Interviewer: We're discussing the nucleoid-associated protein B9S32_16085 from Verrucomicrobiota, and a 91-residue minibinder against it.

Target: MNVMKMMKQAQELQAKAQKLQAELAAREYTAEAAGGMVKAVATGDGTLVSLKLDPSIVKEGEAEMLEDLIVTAVREAVDKGKDEAQKEMGKLTAGLGLPGF

Starting binder: SGGDSPENKALKKEARRLLAEAQKAKDRKEKARLIEELADVLAKLPNAPEAEEVAKALRKIAKKVEKADLRQLKPIILKLAVIVSYFLDNN

Co-folded model of the target and the binder:
């Protein structure tokens, strides 16, 4: 393969990776805390889409515990998206022997 | 290729080091600087008639990296890695 043909193939792979990354960024990921009483949904790019709380967990005087549960659920939803993006990008680059991919 | 001089082996080693550093750098201006340095190193390889074309392509990539948002960076760095790895394996 000559250098010019290789550069064209590298550009095509870049375009494929950019499309895949955009698709993964739009996917939704769900995580729960407190046995499902806190439910977070985030997109793959880290945007929080929704947060649902069972009314039974919303108790006067327990705001700090609720805040911790919310942070846990949101972090997990965001981390699922990061993990999925890494996995899917790894499939795209599998067998190329490239550092950092 | 086999039969590389010590100087050519050192240039190739430096190029691979610079590629790895560009992938790891967090700052876009630092990434771009490393890619420019990588282009300069590749341009020094003797008996590589396409070295100037590759170096030019890398300098364009460096400009794109400076302007890229977070989601664009990985695809651009993938292009960089493909070009550099191919060139080094074949020269």
């Amino acid at each position: 393969m000559n250098v010019m043909k290789m550069m064209k193939q590298a550009q095509e792979l870049q375009a494929k990776a950019q499309k895949l990354q955009a698709e993964l960024a739009a996917r939704e990921y769900t995580a729960e805390a407190a046995g499902g009483m806190v439910k977070a949904v985030a997109t793959g790019d880290g945007t929080l889409v929704s947060l649902k709380l069972d009314p039974s967990i919303v108790k006067e005087g327990e705001a700090e515990m609720l805040e911790d549960l919310i942070v846990t659920a949101v972090r997990e939803a965001v981390d699922k998206g990061k993990d999925e993006a890494q996995k899917e990008m790894g499939k795209l680059t599998a067998g190329l022997g490239l550092p950092g991919f | 290729s086999g039969g590389d001089s010590p100087e050519n082996k050192a240039l190739k080693k430096e190029a691979r080091r610079l590629l790895a550093e560009a992938q790891k750098a967090k700052d876009r201006k630092e990434k771009a600087r490393l890619i420019e340095e990588l282009a300069d190193v590749l341009a020094k390889l003797p008996n590589a008639p396409e070295a100037e074309e590759v170096a030019k392509a890398l300098r364009k990539i460096a400009k794109k990296v400076e302007k890229a948002d977070l989601r664009q960076l990985k695809p651009i760095i993938l292009k960089l890695a493909v070009i550099v790895s191919y060139f080094l394996d074949n020269n």

Every structure here is computed, and every change in binding is a structure prediction model's judgement of the interface, not a measurement. Start with I77F. I77 sits on the binder's helix 4 and packs against the target's F101. Might the I77F variant be expected to bind the target more poorly?

Designer: Yes, much poorer binding is predicted, so I77 stays. The model no longer places the binder with confidence, which leaves no new contacts to read. Phenylalanine is also hydrophobic, so the likelier problem is its larger, flat ring in a space that suits isoleucine.

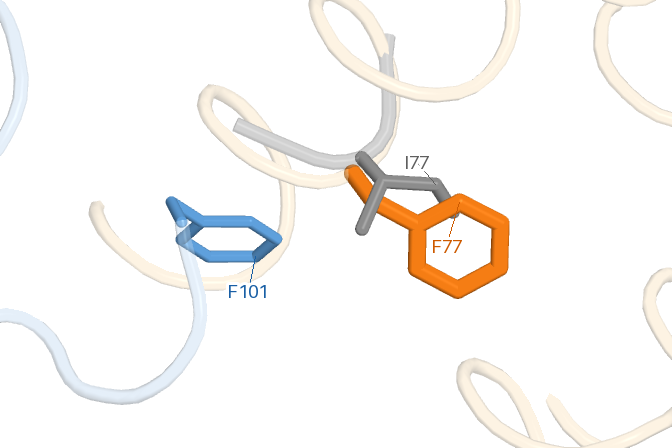
I77F beside the target's F101, with the old side chain in gray, the new one in orange and the target in blue. These views use one predicted model apiece and draw its polar contacts as dashes; the text counts only contacts that most of the models share.

Interviewer: Next, P75Q. P75, also on helix 4, packs against Q14, A17 and Q18 of the target. Rate P75Q: helps, hurts, or neutral?

Designer: Hurts, and badly, by the prediction; P75 is kept. The complex loses its confident placement. Glutamine is polar and flexible where proline is compact and rigid, so it probably makes a poorer packing surface here, even with glutamines nearby on the target.

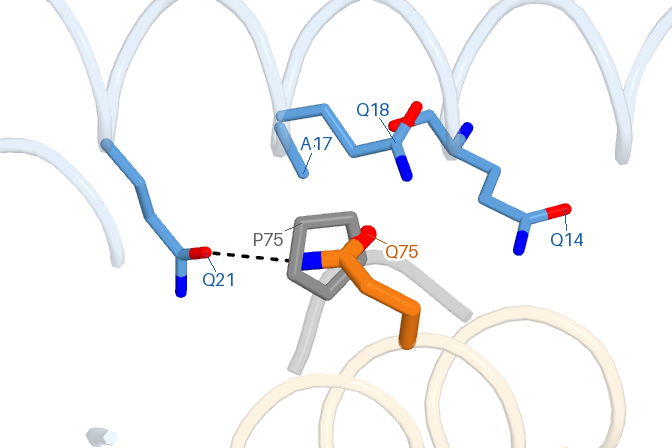
P75Q, with the target's Q14, A17, Q18 and Q21.

Interviewer: Then K79W. K79 lies along the target's A10, Q11 and Q14, and hydrogen-bonds to Q11. Summarise the binding consequence of the K79W variant for the target.

Designer: Strongly reduced binding is predicted, and the best design so far is still the starting one. No dependable pose comes back. Tryptophan offers more surface, but it lacks lysine's charge and is much bulkier, a plausible mismatch beside two polar glutamines.

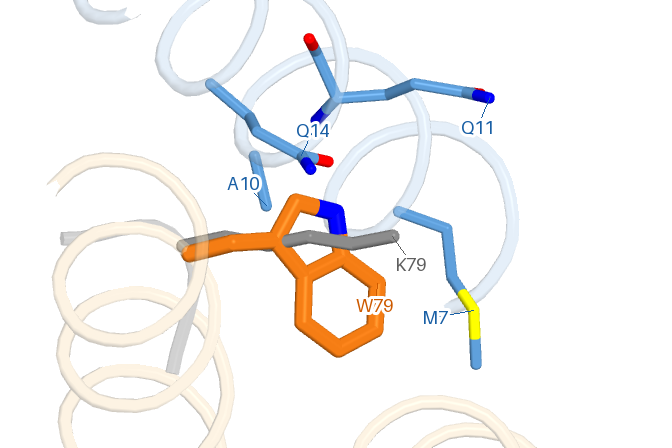
K79W, with the target's M7, A10, Q11 and Q14.

Interviewer: Over to helix 3 and E50I. E50 packs against the target's V3. Isoleucine is hydrophobic, like valine. Might this mutant be expected to bind more poorly?

Designer: Yes, far more poorly, by the prediction, so E50 remains. Matching greasy with greasy looks sensible on paper, yet the model finds no reliable arrangement. The contacts don't explain why.

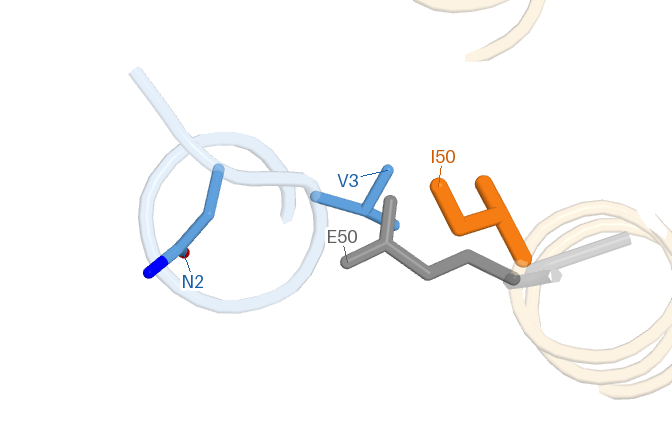
E50I laid onto the earlier design's pose, with the target's N2 and V3.

Interviewer: I83F, back on helix 4. I83 packs against M6, M7 and A10 of the target. Helps, hurts, or neutral?

Designer: Hurts, with a large predicted loss; I83 is retained. The pose becomes uncertain. Hydrophobic character is preserved, so the change in size and shape is the likelier cause.

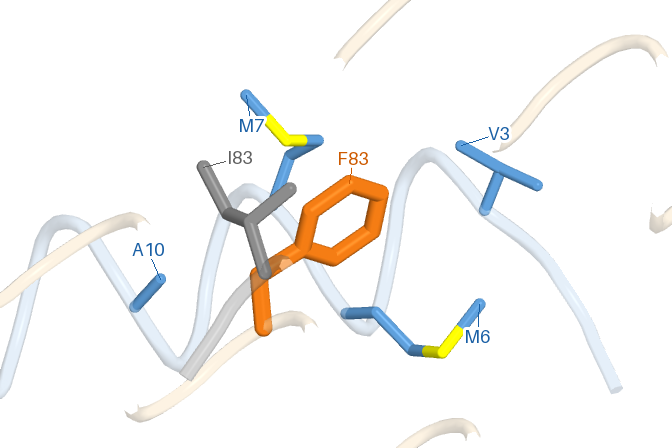
I83F, with the target's V3, M6, M7 and A10.

Interviewer: I76Q is different, because I76 makes only marginal contact with the target's Q14. Summarise the predicted consequence for binding.

Designer: Greatly reduced binding, despite that slight contact. I76 stays, and the mutant has no trustworthy pose. Since so little contact is at stake, I76 may matter more inside the binder, where a polar glutamine would be less welcome. That is an inference; the interface contacts alone don't settle it.

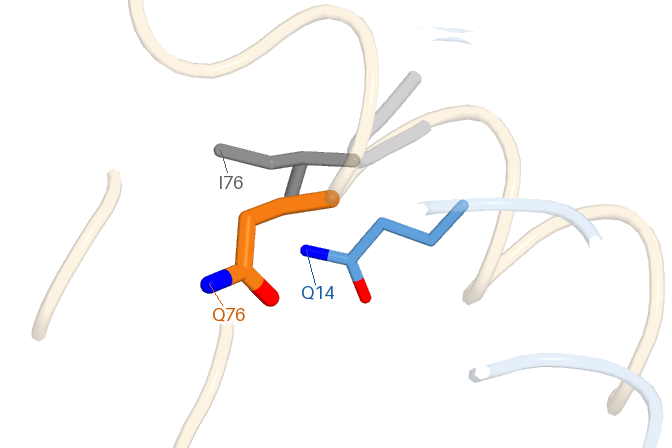
I76Q beside the target's Q14.

Interviewer: V54I on helix 3 adds just one carbon. V54 packs against the target's M7. Might the V54I variant be expected to bind more poorly?

Designer: Yes, and by a wide margin in the prediction, so V54 is kept. Confidence in the complex collapses. The chemistry barely changes, which makes limited room for a larger side chain a reasonable guess, though no contact proves it.

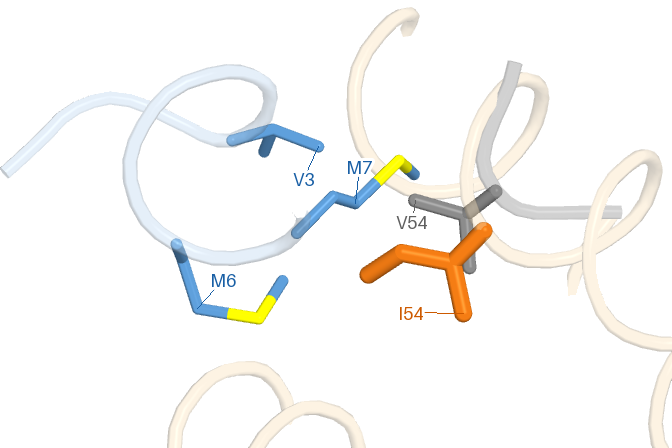
V54I laid onto the earlier design's pose, with the target's V3, M6 and M7.

Interviewer: L78A goes the other way and shrinks a side chain. L78 packs against L13, T93 and F101 of the target. How do you rate it?

Designer: It hurts, severely, according to the model, and L78 holds its place. There is no confident complex to inspect. Alanine is too short to fill leucine's space, so the likely cost is lost hydrophobic packing in the middle of helix 4's contact surface.

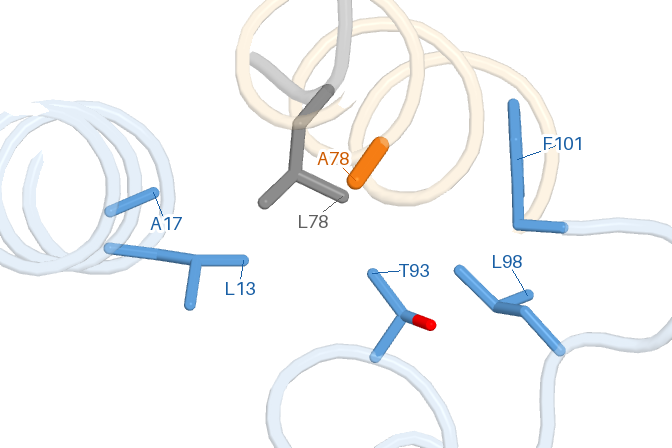
L78A, with the target's L13, A17, T93, L98 and F101.

Interviewer: Back to position 54 with V54W, a far bigger side chain facing the target's M7. Summarise the consequence for binding.

Designer: Strongly reduced binding is predicted, and V54 stays again. The model can't commit to a pose. Tryptophan is much larger than valine, so this fits the earlier suspicion that space is limited here.

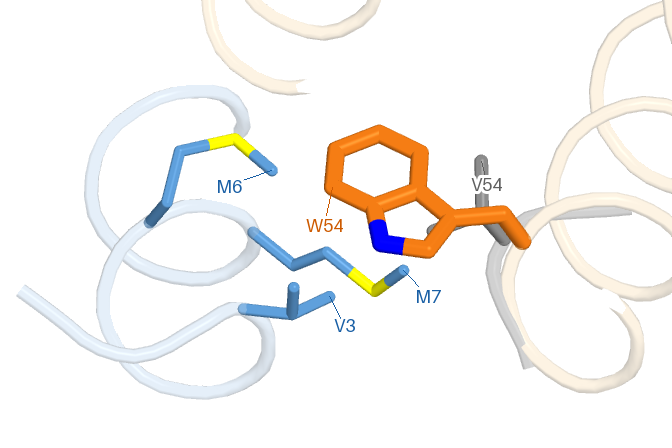
V54W laid onto the earlier design's pose, with the target's V3, M6 and M7.

Interviewer: And position 50 again, now E50Y. The glutamate still packs against the target's V3. Is poorer binding expected?

Designer: Yes, much poorer, so E50 stays. Once more there is no settled pose. Isoleucine and tyrosine are quite different, but both remove the negative charge. That shared loss may be the problem, although no contact shows the charge pairing with anything on the target.

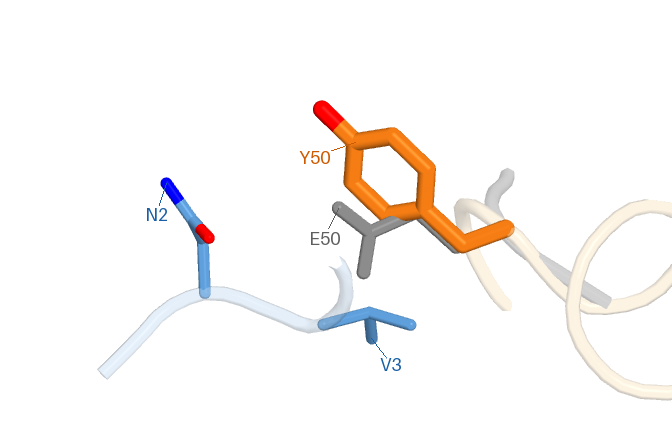
E50Y laid onto the earlier design's pose, with the target's N2 and V3.

Interviewer: Now helix 1 and Q23N. Q23 hydrogen-bonds to the backbone of the target's P99. Asparagine has the same amide on a shorter side chain. Helps, hurts, or neutral?

Designer: Helps: the model predicts a clear improvement, and Q23N is carried forward. N23 keeps the hydrogen bond to P99's backbone and also packs against the target's L98 and F101. Nearby, L19 gains contact with L98, while K74 packs on F101 and hydrogen-bonds to its backbone. Some contacts disappear: V54 with M7, K79 with Q11, and Y86 with V3. The shorter amide probably lets the binder sit more snugly against the target's C-terminal tail.

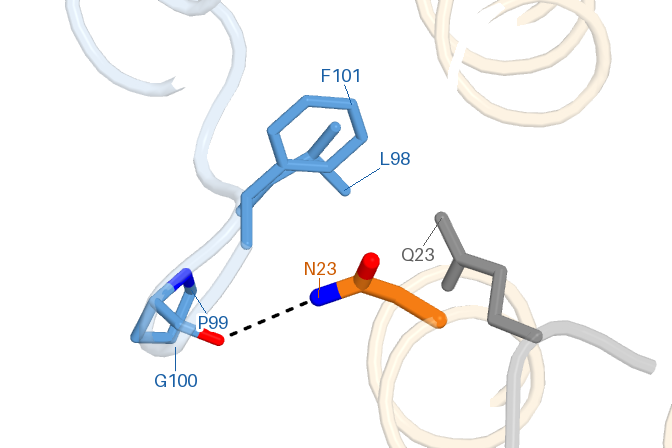
Q23N, with the target's L98, P99, G100 and F101.

Interviewer: So N23 is in the best design so far. There, L78 packs against the target's L13, L92 and T93. What does L78I do to binding?

Designer: Reduced binding is predicted, a plain loss rather than a collapse, so L78 is kept. I78 still touches L13 and T93 and picks up F101, but loses L92. N23 also loses L98, and K74 its hydrogen bond to F101's backbone. Isoleucine is as hydrophobic as leucine but branches closer to the backbone, so shape is the probable issue.

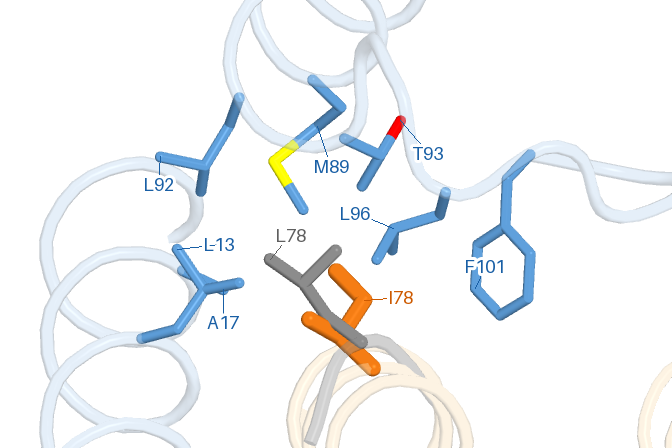
L78I, with the target's L13, A17, M89, L92, T93, L96 and F101.

Interviewer: N23Y returns to the new asparagine, which packs on L98 and F101 and hydrogen-bonds to P99's backbone. Might the tyrosine variant be expected to bind more poorly?

Designer: Yes, far more poorly, by the prediction; N23 stays. Y23 keeps only F101. The hydrogen bond to P99 and the contact with L98 go, and L19 loses L98 too. V54 regains M7 and K79 regains Q11, but that doesn't compensate. Tyrosine is bulky and has no amide, which probably explains the poorer fit to the tail.

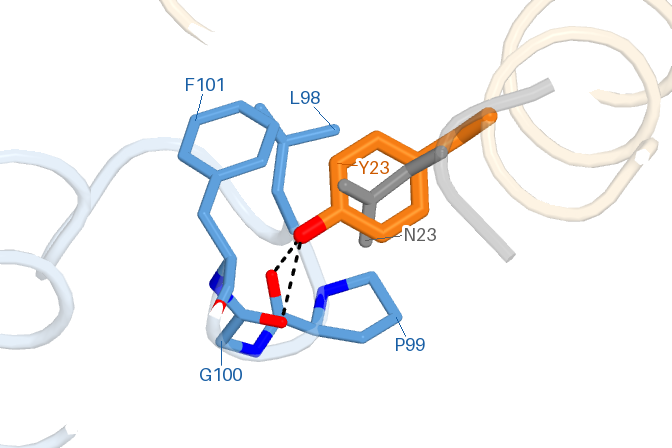
N23Y, with the target's L98, P99, G100 and F101.

Interviewer: I83L, then. I83 still packs on the target's M6, M7 and A10, and leucine is the same size. Helps, hurts, or neutral?

Designer: Hurts, heavily, in the prediction, so I83 remains. The binder's placement is no longer confident. With size and hydrophobicity matched, the difference in branching is the likeliest culprit.

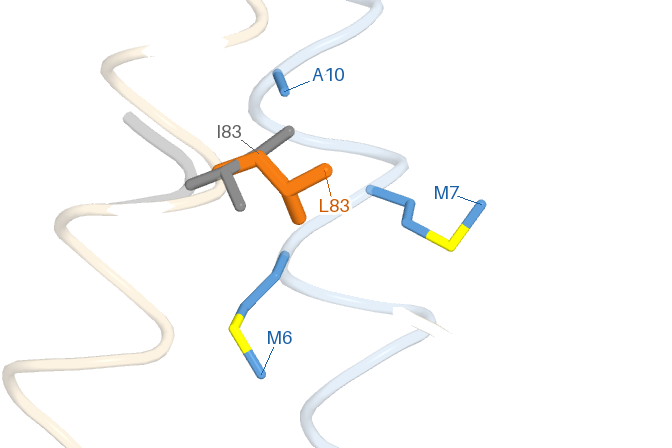
I83L, with the target's M6, M7 and A10.

Interviewer: S85K sits further along helix 4, where S85 just grazes the target's L96. Summarise the predicted effect on binding.

Designer: Enhanced binding, a clear gain, and S85K joins Q23N in the best design so far. K85 now packs against G95 and L96. Lysine's longer side chain likely reaches a stretch of loop that serine is too short to cover.

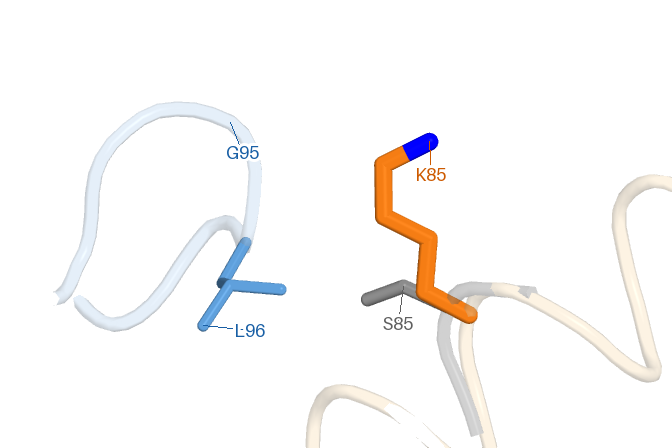
S85K, with the target's G95 and L96.

Interviewer: With K85 in place, Y86Q. Y86 packs on the target's M1 and M6. Is the glutamine variant expected to bind more poorly?

Designer: Yes, it ranks plainly worse, so Y86 is kept. Q86 holds on to M6 but loses M1. On helix 1, L19 and N23 both lose L98, and N23 swaps its hydrogen bond from P99's backbone to G100's. L19 and A81 gain F101. Glutamine lacks the aromatic ring, which probably suits the methionines better.

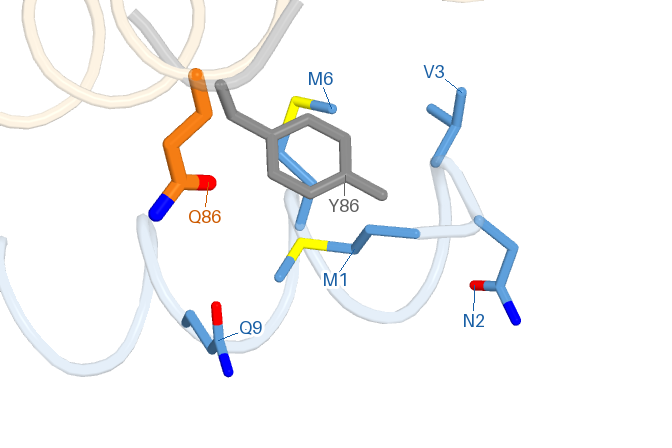
Y86Q, with the target's M1, N2, V3, M6 and Q9.

Interviewer: I83S puts a small polar residue where isoleucine packs on M6, M7 and A10. Your rating?

Designer: It hurts, with a large predicted loss, and I83 stays. No confident pose survives. Serine is smaller and polar, so it likely leaves this hydrophobic patch poorly filled.

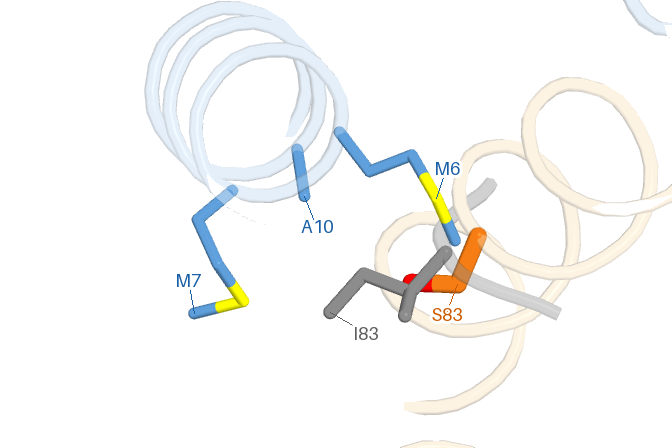
I83S, with the target's M6, M7 and A10.

Interviewer: A81Q, also on helix 4. A81 packs against L96 and L98 of the target. What happens to binding?

Designer: Much reduced binding is predicted, so A81 is retained. Q81 touches F101 but loses both leucines. L19 and N23 lose L98 as well, and N23's hydrogen bond to P99 disappears. V54 gains M7 and V82 gains L98. A longer, polar side chain probably crowds a spot where small alanine lets the tail lie close.

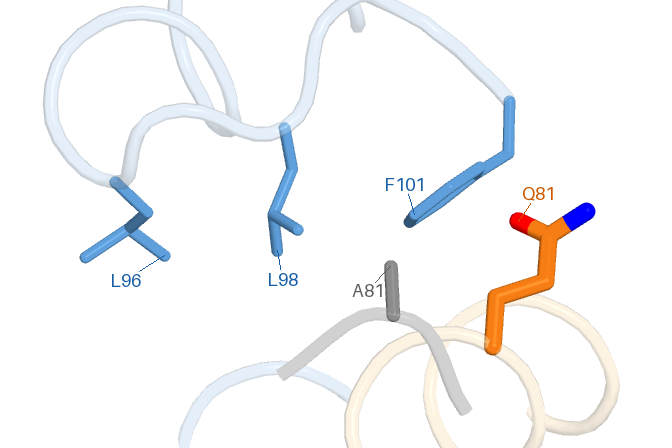
A81Q, with the target's L96, L98 and F101.

Interviewer: Which design stands at the end?

Designer: The one carrying Q23N and S85K, which is predicted to bind far better than the start.

Final binder: SGGDSPENKALKKEARRLLAEANKAKDRKEKARLIEELADVLAKLPNAPEAEEVAKALRKIAKKVEKADLRQLKPIILKLAVIVKYFLDNN

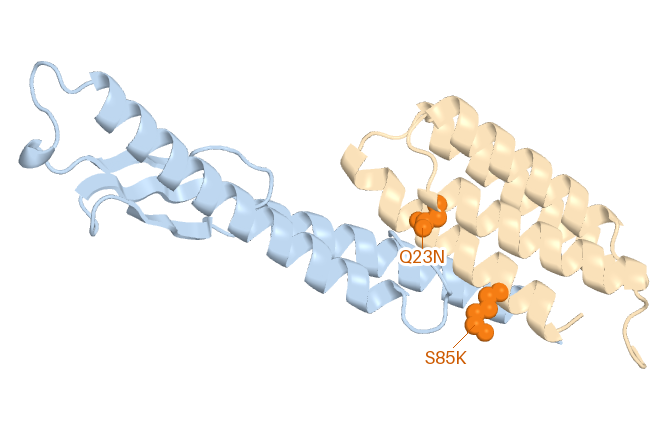
The whole final complex, with the target in pale blue, the binder in pale orange and the side chains that differ from the start as orange spheres.

Interviewer: What does this target want from a binder?

Designer: The predictions favor a helix that lays closely fitted hydrophobic side chains along the target's first helix and C-terminal tail. Leucine at 78 and isoleucine at 83 are preferred over every alternative tried, including each other's close relatives, so shape seems to count as well as greasiness. I77 and P75 also look worth keeping, though each was tested only once. Near the target's Q11 and Q14, lysine at 79 is favored over tryptophan. Y86 suits the methionines at the target's start better than glutamine does.

The tail, from G95 to F101, is where both gains arise. It favors a short amide at 23, a small residue at 81 and a long side chain at 85 that can cover G95 and L96.

What to avoid is bulk at 54, where even one extra carbon is predicted to be costly, and replacing E50, for reasons the contacts leave open. I76 is a caution too: a residue that scarcely touches the target can still matter. Whether any of these designs really binds remains unknown.